A three-helix minibinder against ribosomal silencing factor RsfS

A tryptophan on a beta strand marked this site on RsfS from Bacteroidota, with a glutamate on a neighbouring strand and aromatic side chains on a nearby helical stretch. All structures and binding outcomes here were predicted by a model, and none was measured experimentally.

Target: MGKGRKESTGVTDSIVRGLLEKKGEKVALIDLRNIENRICDWFVISHAASTRLVDSLVWSVEDVVRRETGVKPCRIEGRENCIWVLLDYGDILVHIFQKPYREFYDLESLWADGRITFIDDNMEKKG

Starting binder, 63 residues: QNEEEEDERIVRELVQLLRDGHLFIGPIQLRILEALYEKKKNSDPDKAEQFLEFIEAVKEIAQ

Each trial edited the binder in the incumbent, the best design so far, and was judged against it.

Trial 1. The edits were I25→W, L33→R and K39→L. Loop residue I25 had no steady contact; on helix 2, L33 packed against target W84 and Y105, and K39 against target L110. Predicted binding fell sharply. No reliable pose emerged, so any cause was speculative, though a charge between aromatic rings was one suspect.

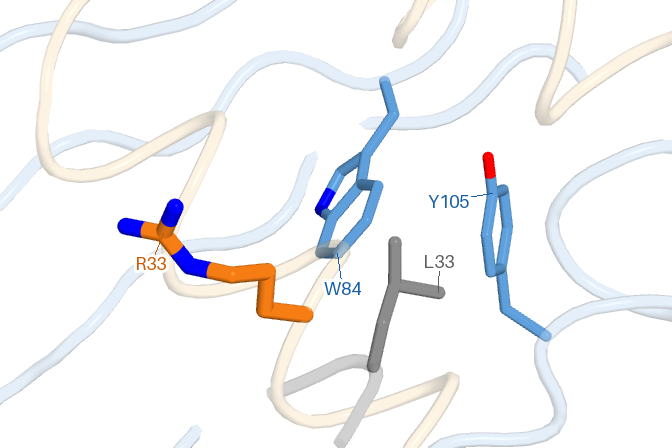
L33→R overlaid on the earlier pose near target W84 and Y105, with the old side chain gray, the new one orange and target residues blue. Only one of the repeated predictions is pictured each time, with dashes for its possible hydrogen bonds; the discussion ignores those that don't recur across predictions.

Trial 2. Next came L17→I, P27→Q and K47→N. L17 grazed target I83, and P27 target R75 and E77; K47, on helix 3, packed against target F104 and hydrogen-bonded to its backbone. According to the prediction, the variant bound worse than the incumbent. Q27 gained a backbone hydrogen bond to target E77, but N47 lost its contacts, probably because asparagine lacked lysine's reach.

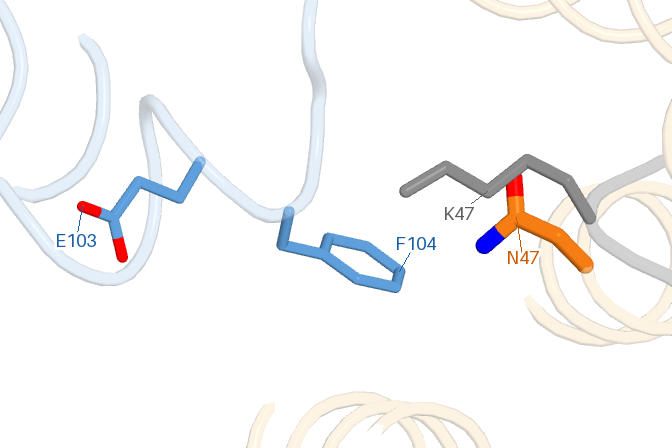
K47→N with target E103 and F104.

Trial 3. I28→K, R31→Q and K40→N all lay on helix 2. I28 packed against target R75, E77, L86 and D88, R31 touched target I39, and K40 brushed target S109. With these edits, modelled binding appeared unaffected. K28 reached target L86 and L93 and retained a backbone hydrogen bond to E77, which perhaps mattered more than the side chain. The edits were not kept.

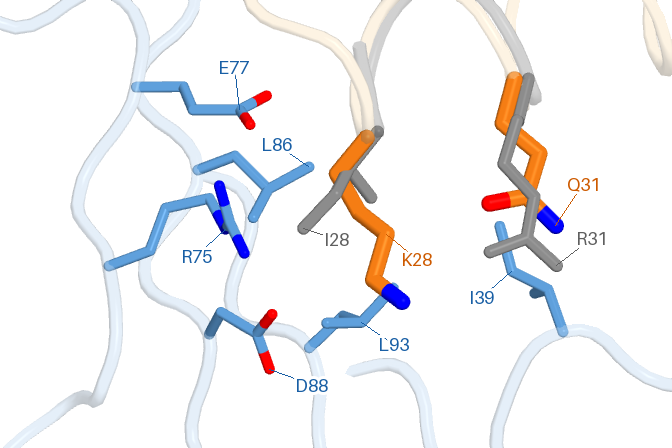
I28→K and R31→Q with target I39, R75, E77, L86, D88 and L93.

Trial 4. This trial combined R31→Y, L36→Y and K40→M. L36 sat against target L107 and L110, while R31 touched target I39 and K40 grazed target S109. The variant was predicted to perform far worse. Y36 hydrogen-bonded to the backbone of target Y105 but left L107, suggesting that a ring fitted this aliphatic patch poorly.

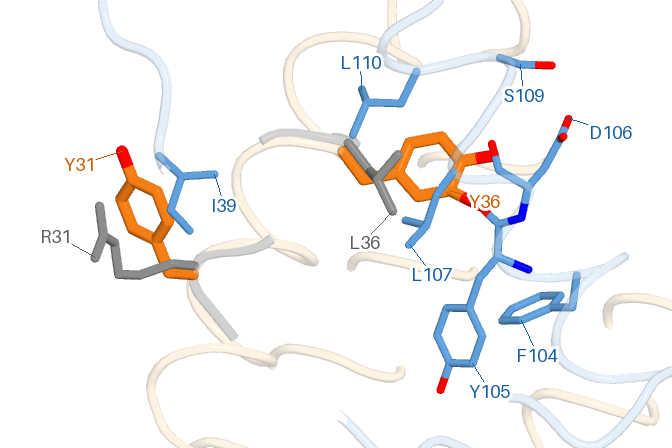
L36→Y and R31→Y with target I39, F104, Y105, D106, L107, S109 and L110.

Trial 5. The edits were E3→K, A35→M and D46→A. Only A35, on helix 2, had touched the target, lightly, at L110. The set was favorable for predicted binding and became the incumbent. M35 reached target I39 and W111, plausibly filling hydrophobic space, and K3 brushed target E103 and F104. Neither effect was isolated.

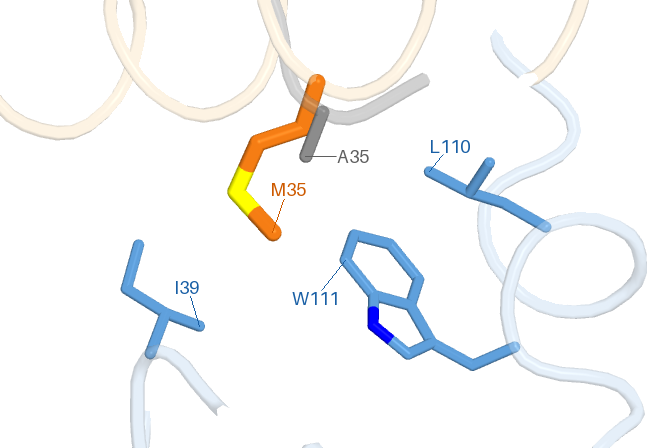
A35→M with target I39, L110 and W111.

Trial 6. K3→R, L14→F and L33→E followed. On helix 1, K3 grazed target E103 and F104, and L14 packed against target I83, Y101 and F104; L33 met target W84 and Y105. Computed binding went down steeply. F14 exchanged target I83 for Y105, and E33 hydrogen-bonded to Y105. That bond probably could not repay the cost of burying a carboxylate.

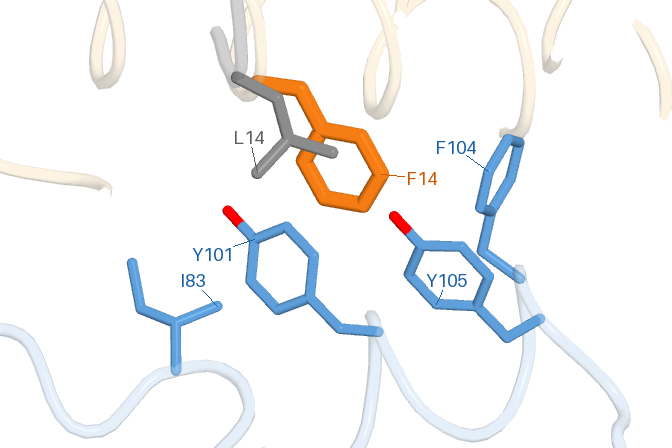
L14→F with target I83, Y101, F104 and Y105.

Trial 7. The edits were D7→I, L23→T and P27→N. D7 rested against target F104, loop residue L23 skimmed target N81, and P27 skimmed target R75 and E77. The model had this variant binding far worse than the incumbent. I7 still met F104, and T23 and N27 added hydrogen bonds to target N81 and E77, so the contacts did not explain the loss.

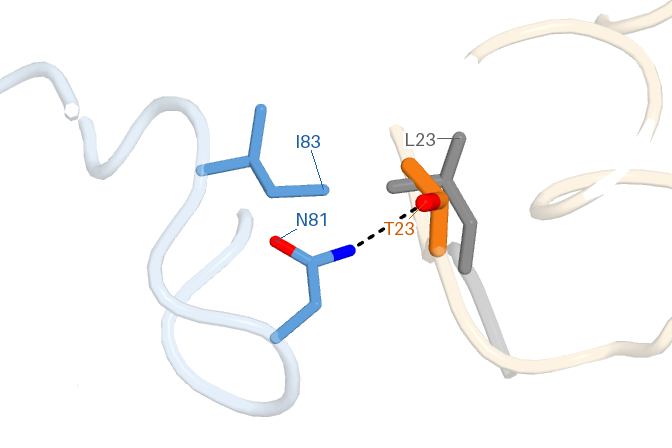
L23→T with target N81 and I83.

Trial 8. I10→L, P27→L and R31→Q were tried together. I10, on helix 1, packed against target P100, Y101 and F104; P27 grazed target R75 and E77, and R31 touched target I39. Predicted binding appeared unchanged, and the incumbent stayed. L10 kept the same partners, as suited a similar hydrophobe, and the proline evidently was not essential.

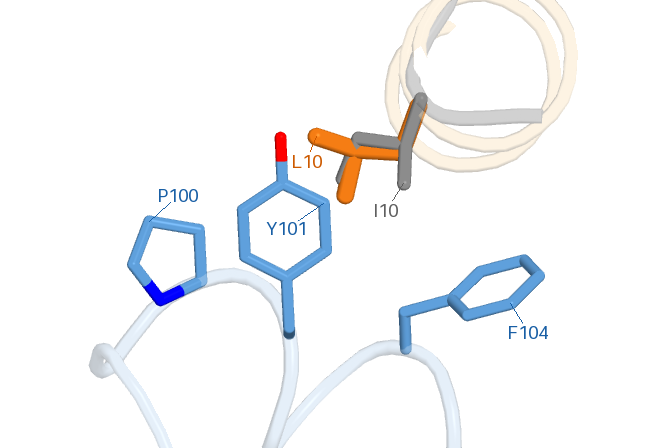
I10→L with target P100, Y101 and F104.

Trial 9. The edits were I28→T, L33→I and Q50→L. I28 lay across target R75, E77, L86 and D88, L33 met target W84 and Y105, and Q50 brushed target F104. In the model the variant performed better, and it became the incumbent. T28 added a side-chain hydrogen bond to target E77, I33 preserved the aromatic packing, and L50 had no steady contact. Any of the three could have contributed.

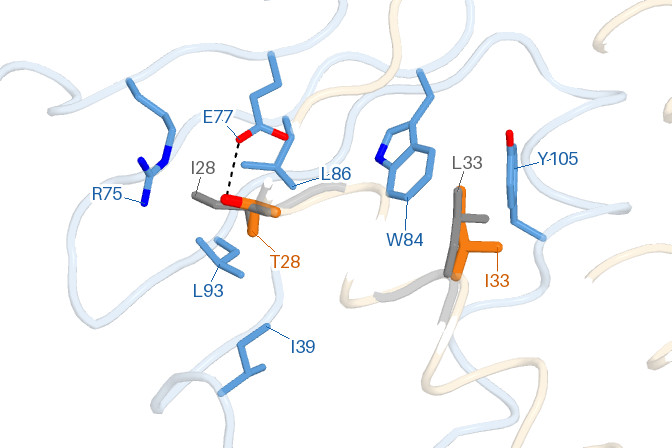
I28→T and L33→I with target I39, R75, E77, W84, L86, L93 and Y105.

Trial 10. Of R19→K, F24→K and D44→N, only the loop residue F24 had any contact, skimming target G78 and N81. The edits were neutral for predicted binding and were dropped. K24 still brushed G78; these positions were probably too peripheral to count.

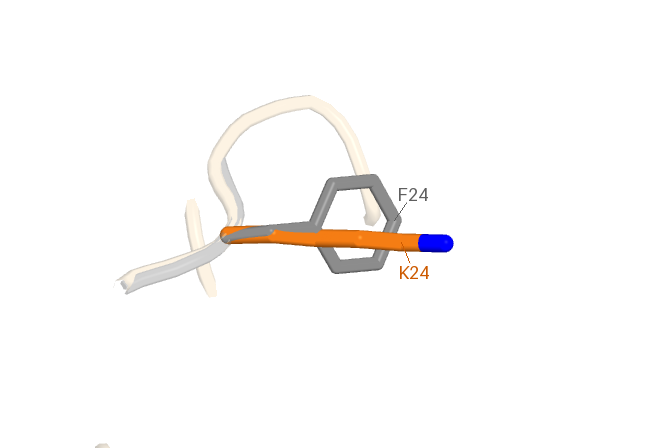
F24→K, with no target residue near enough to draw.

Trial 11. The edits were L14→E, I25→V and G26→M. L14 packed against target I83, Y101 and F104, while in the loop I25 grazed target Y105 and G26 target E77. Modelled binding dropped heavily. E14 hydrogen-bonded to Y105 but lost I83 and F104, and binder F54 came off Y105. A charge likely disrupted this hydrophobic cluster, though losing the flexible glycine might also have hurt.

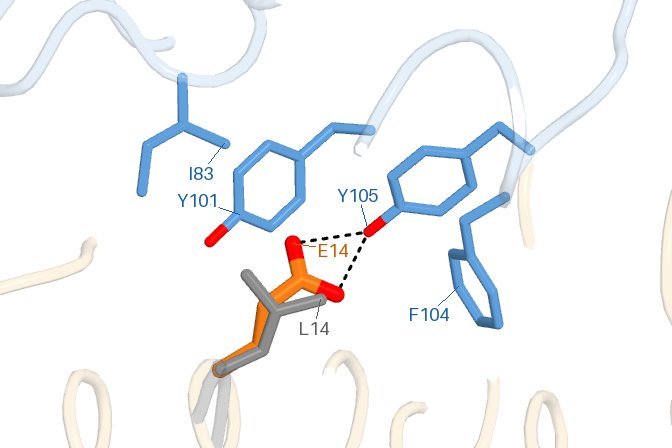
L14→E with target I83, Y101, F104 and Y105.

Trial 12. Next were Q29→E, R31→K and F51→V. Q29, on helix 2, packed against target E77, W84 and L86 and hydrogen-bonded to the W84 backbone. R31 touched target I39, and F51, on helix 3, met target F104 and Y105. The prediction had the variant binding worse. E29 lost the bond to W84 and placed a negative charge beside E77, while V51 only grazed F104. Repulsion and lost packing were both plausible causes.

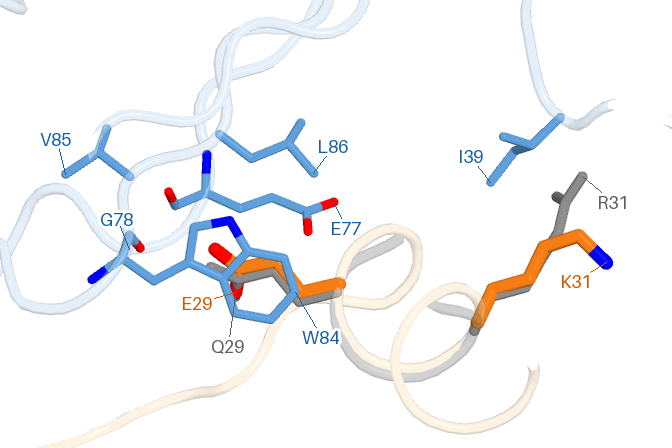
Q29→E and R31→K with target I39, E77, G78, W84, V85 and L86.

Trial 13. The edits were K3→Y, I32→M and I33→G. K3 brushed target E103; mid-helix, I32 packed against target I39 and W84, and I33 against W84 and Y105. In their presence, computed binding appeared greatly diminished. M32 traded target I39 for F43, H95 and L107, but G33 touched nothing steadily. Glycine probably left a gap and loosened the helix.

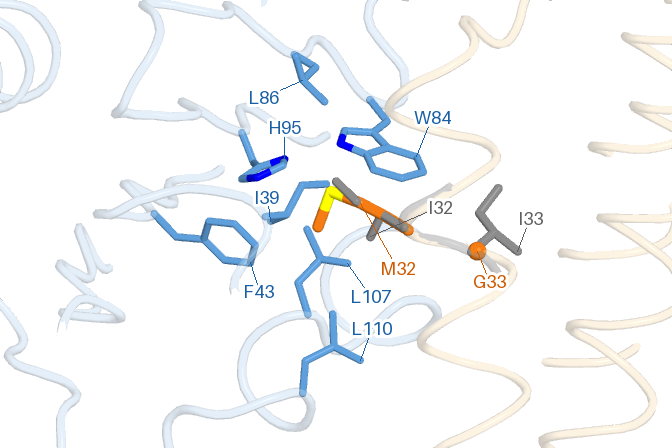
I32→M and I33→G with target I39, F43, W84, L86, H95, L107 and L110.

Trial 14. This trial made R31→Y, I33→T and F54→H. R31 touched target I39, I33 met target W84 and Y105, and F54, on helix 3, packed against Y105. The variant was predicted to perform on par with the incumbent, which remained. T33 made only light contact, while H54 kept its packing and added a hydrogen bond to Y105, possibly compensating. Tolerance of Y31 here shifted suspicion in trial 4 toward Y36.

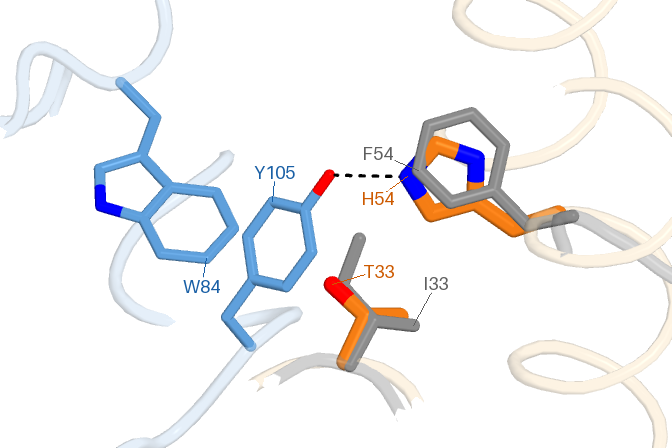
I33→T and F54→H with target W84 and Y105.

Trial 15. The edits were V11→A, T28→I and K39→F. V11 touched target F104, T28 hydrogen-bonded to target E77 and touched L86, and K39 lay against target L110. They were neutral for modelled binding and were not retained. A11 and F39 kept those partners, and I28 regained its broader packing. Threonine's extra hydrogen bond therefore seemed dispensable.

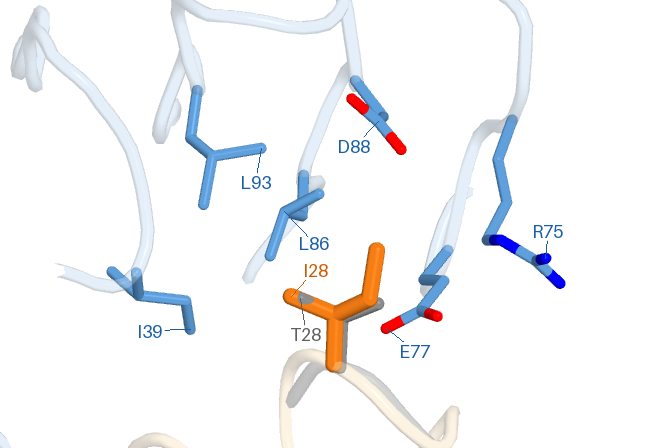
T28→I with target I39, R75, E77, L86, D88 and L93.

Trial 16. R31→K, F51→L and F54→I came next. R31 touched target I39, both phenylalanines packed against target Y105, and F51 also met F104. Predicted binding stayed put, as did the incumbent. L51 and I54 each contacted both target rings, suggesting that sizeable aliphatic side chains could replace the aromatics.

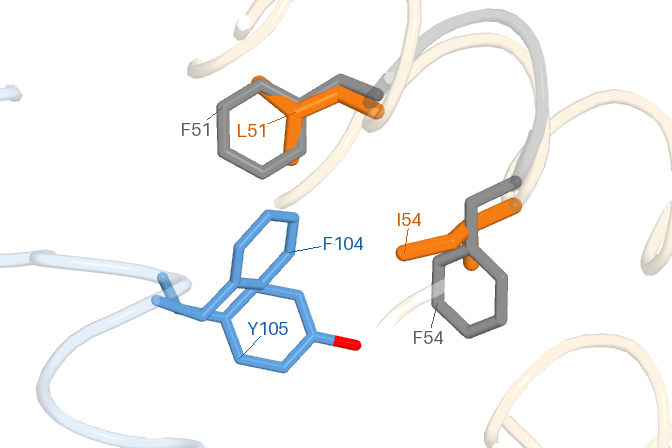
F51→L and F54→I with target F104 and Y105.

Trial 17. The edits were R31→Q, K40→N and K59→R. R31 touched target I39, K40 skimmed target D106 and S109, and K59 had no steady contact. According to the prediction, the variant bound no differently, and it was set aside. Q31 still met I39, a contact that apparently needed no charge.

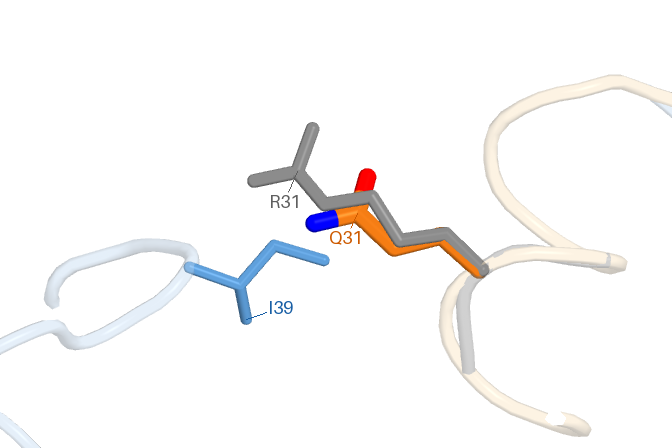
R31→Q with target I39.

Trial 18. F24→L, P27→L and Q29→R were combined. F24 grazed target G78 and N81, P27 grazed target E77, and Q29 engaged E77, W84 and L86. Modelled binding appeared severely weakened. No trustworthy pose was found, but L27 and a substitution at 24 had been tolerated earlier, pointing tentatively to arginine being a poor fit at 29.

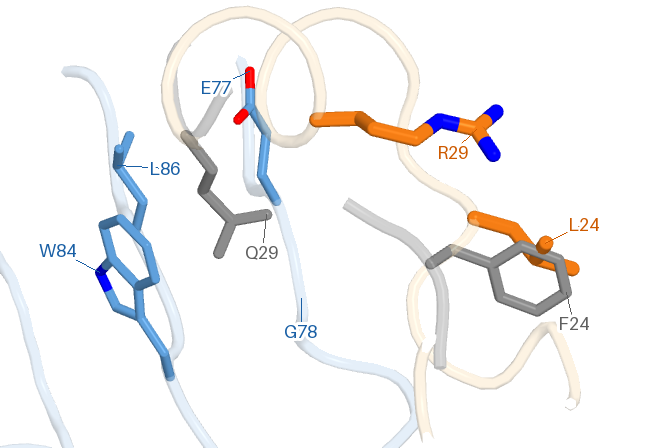
Q29→R and F24→L overlaid on the earlier pose near target E77, G78, W84 and L86.

Trial 19. The edits were V11→M, Q29→M and L36→W. V11 touched target F104, Q29 hydrogen-bonded to the backbone of target W84, and L36 packed against target L107 and L110. The variant was predicted to perform worse. M11 still met F104. M29 kept its packing but lost the W84 bond, and W36, like Y36 before it, left L107. Either loss could have been responsible.

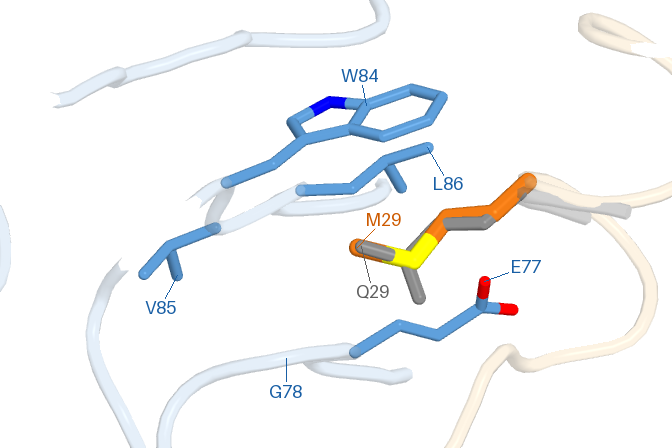
Q29→M with target E77, G78, W84, V85 and L86.

The best design came from trial 9 and carried E3→K, I28→T, L33→I, A35→M, D46→A and Q50→L. Its interface was modelled with confidence, and it was predicted to bind better than the start.

Final binder: QNKEEEDERIVRELVQLLRDGHLFIGPTQLRIIEMLYEKKKNSDPAKAELFLEFIEAVKEIAQ

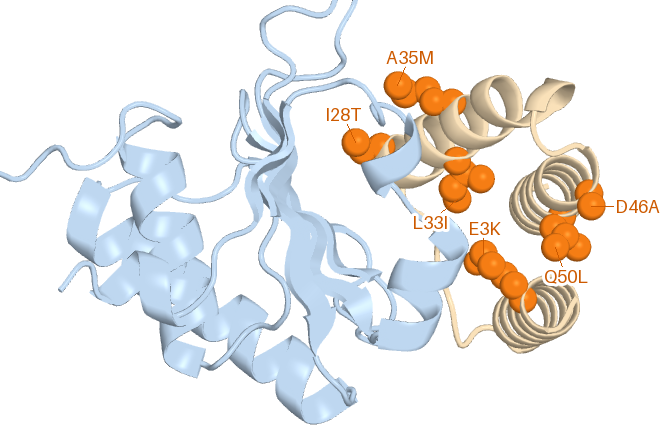
The final complex, with the target pale blue, the binder pale orange and side chains differing from the start as orange spheres.

Because edits came in groups, the preferences at single positions remained inferences. Along helix 2, the predictions favored glutamine at 29 to hydrogen-bond to the backbone of target W84, with the binder's backbone at 28 and 29 bonding to target E77. They favored isoleucine at 32 and an aliphatic residue at 33 against target W84, methionine at 35 toward target I39 and W111, and leucine at 36 against target L107 and L110.

Around target Y101, F104 and Y105, they favored leucine at binder position 14, hydrophobic side chains at 10 and 51, and lysine at 47 to reach the F104 backbone. Binder positions 28, 31 and 54 accepted varied side chains. The predictions argued against charge at 14, 29 or 33, glycine at 33, and aromatic rings at 14 or 36, and a new hydrogen bond was no assurance of better predicted binding.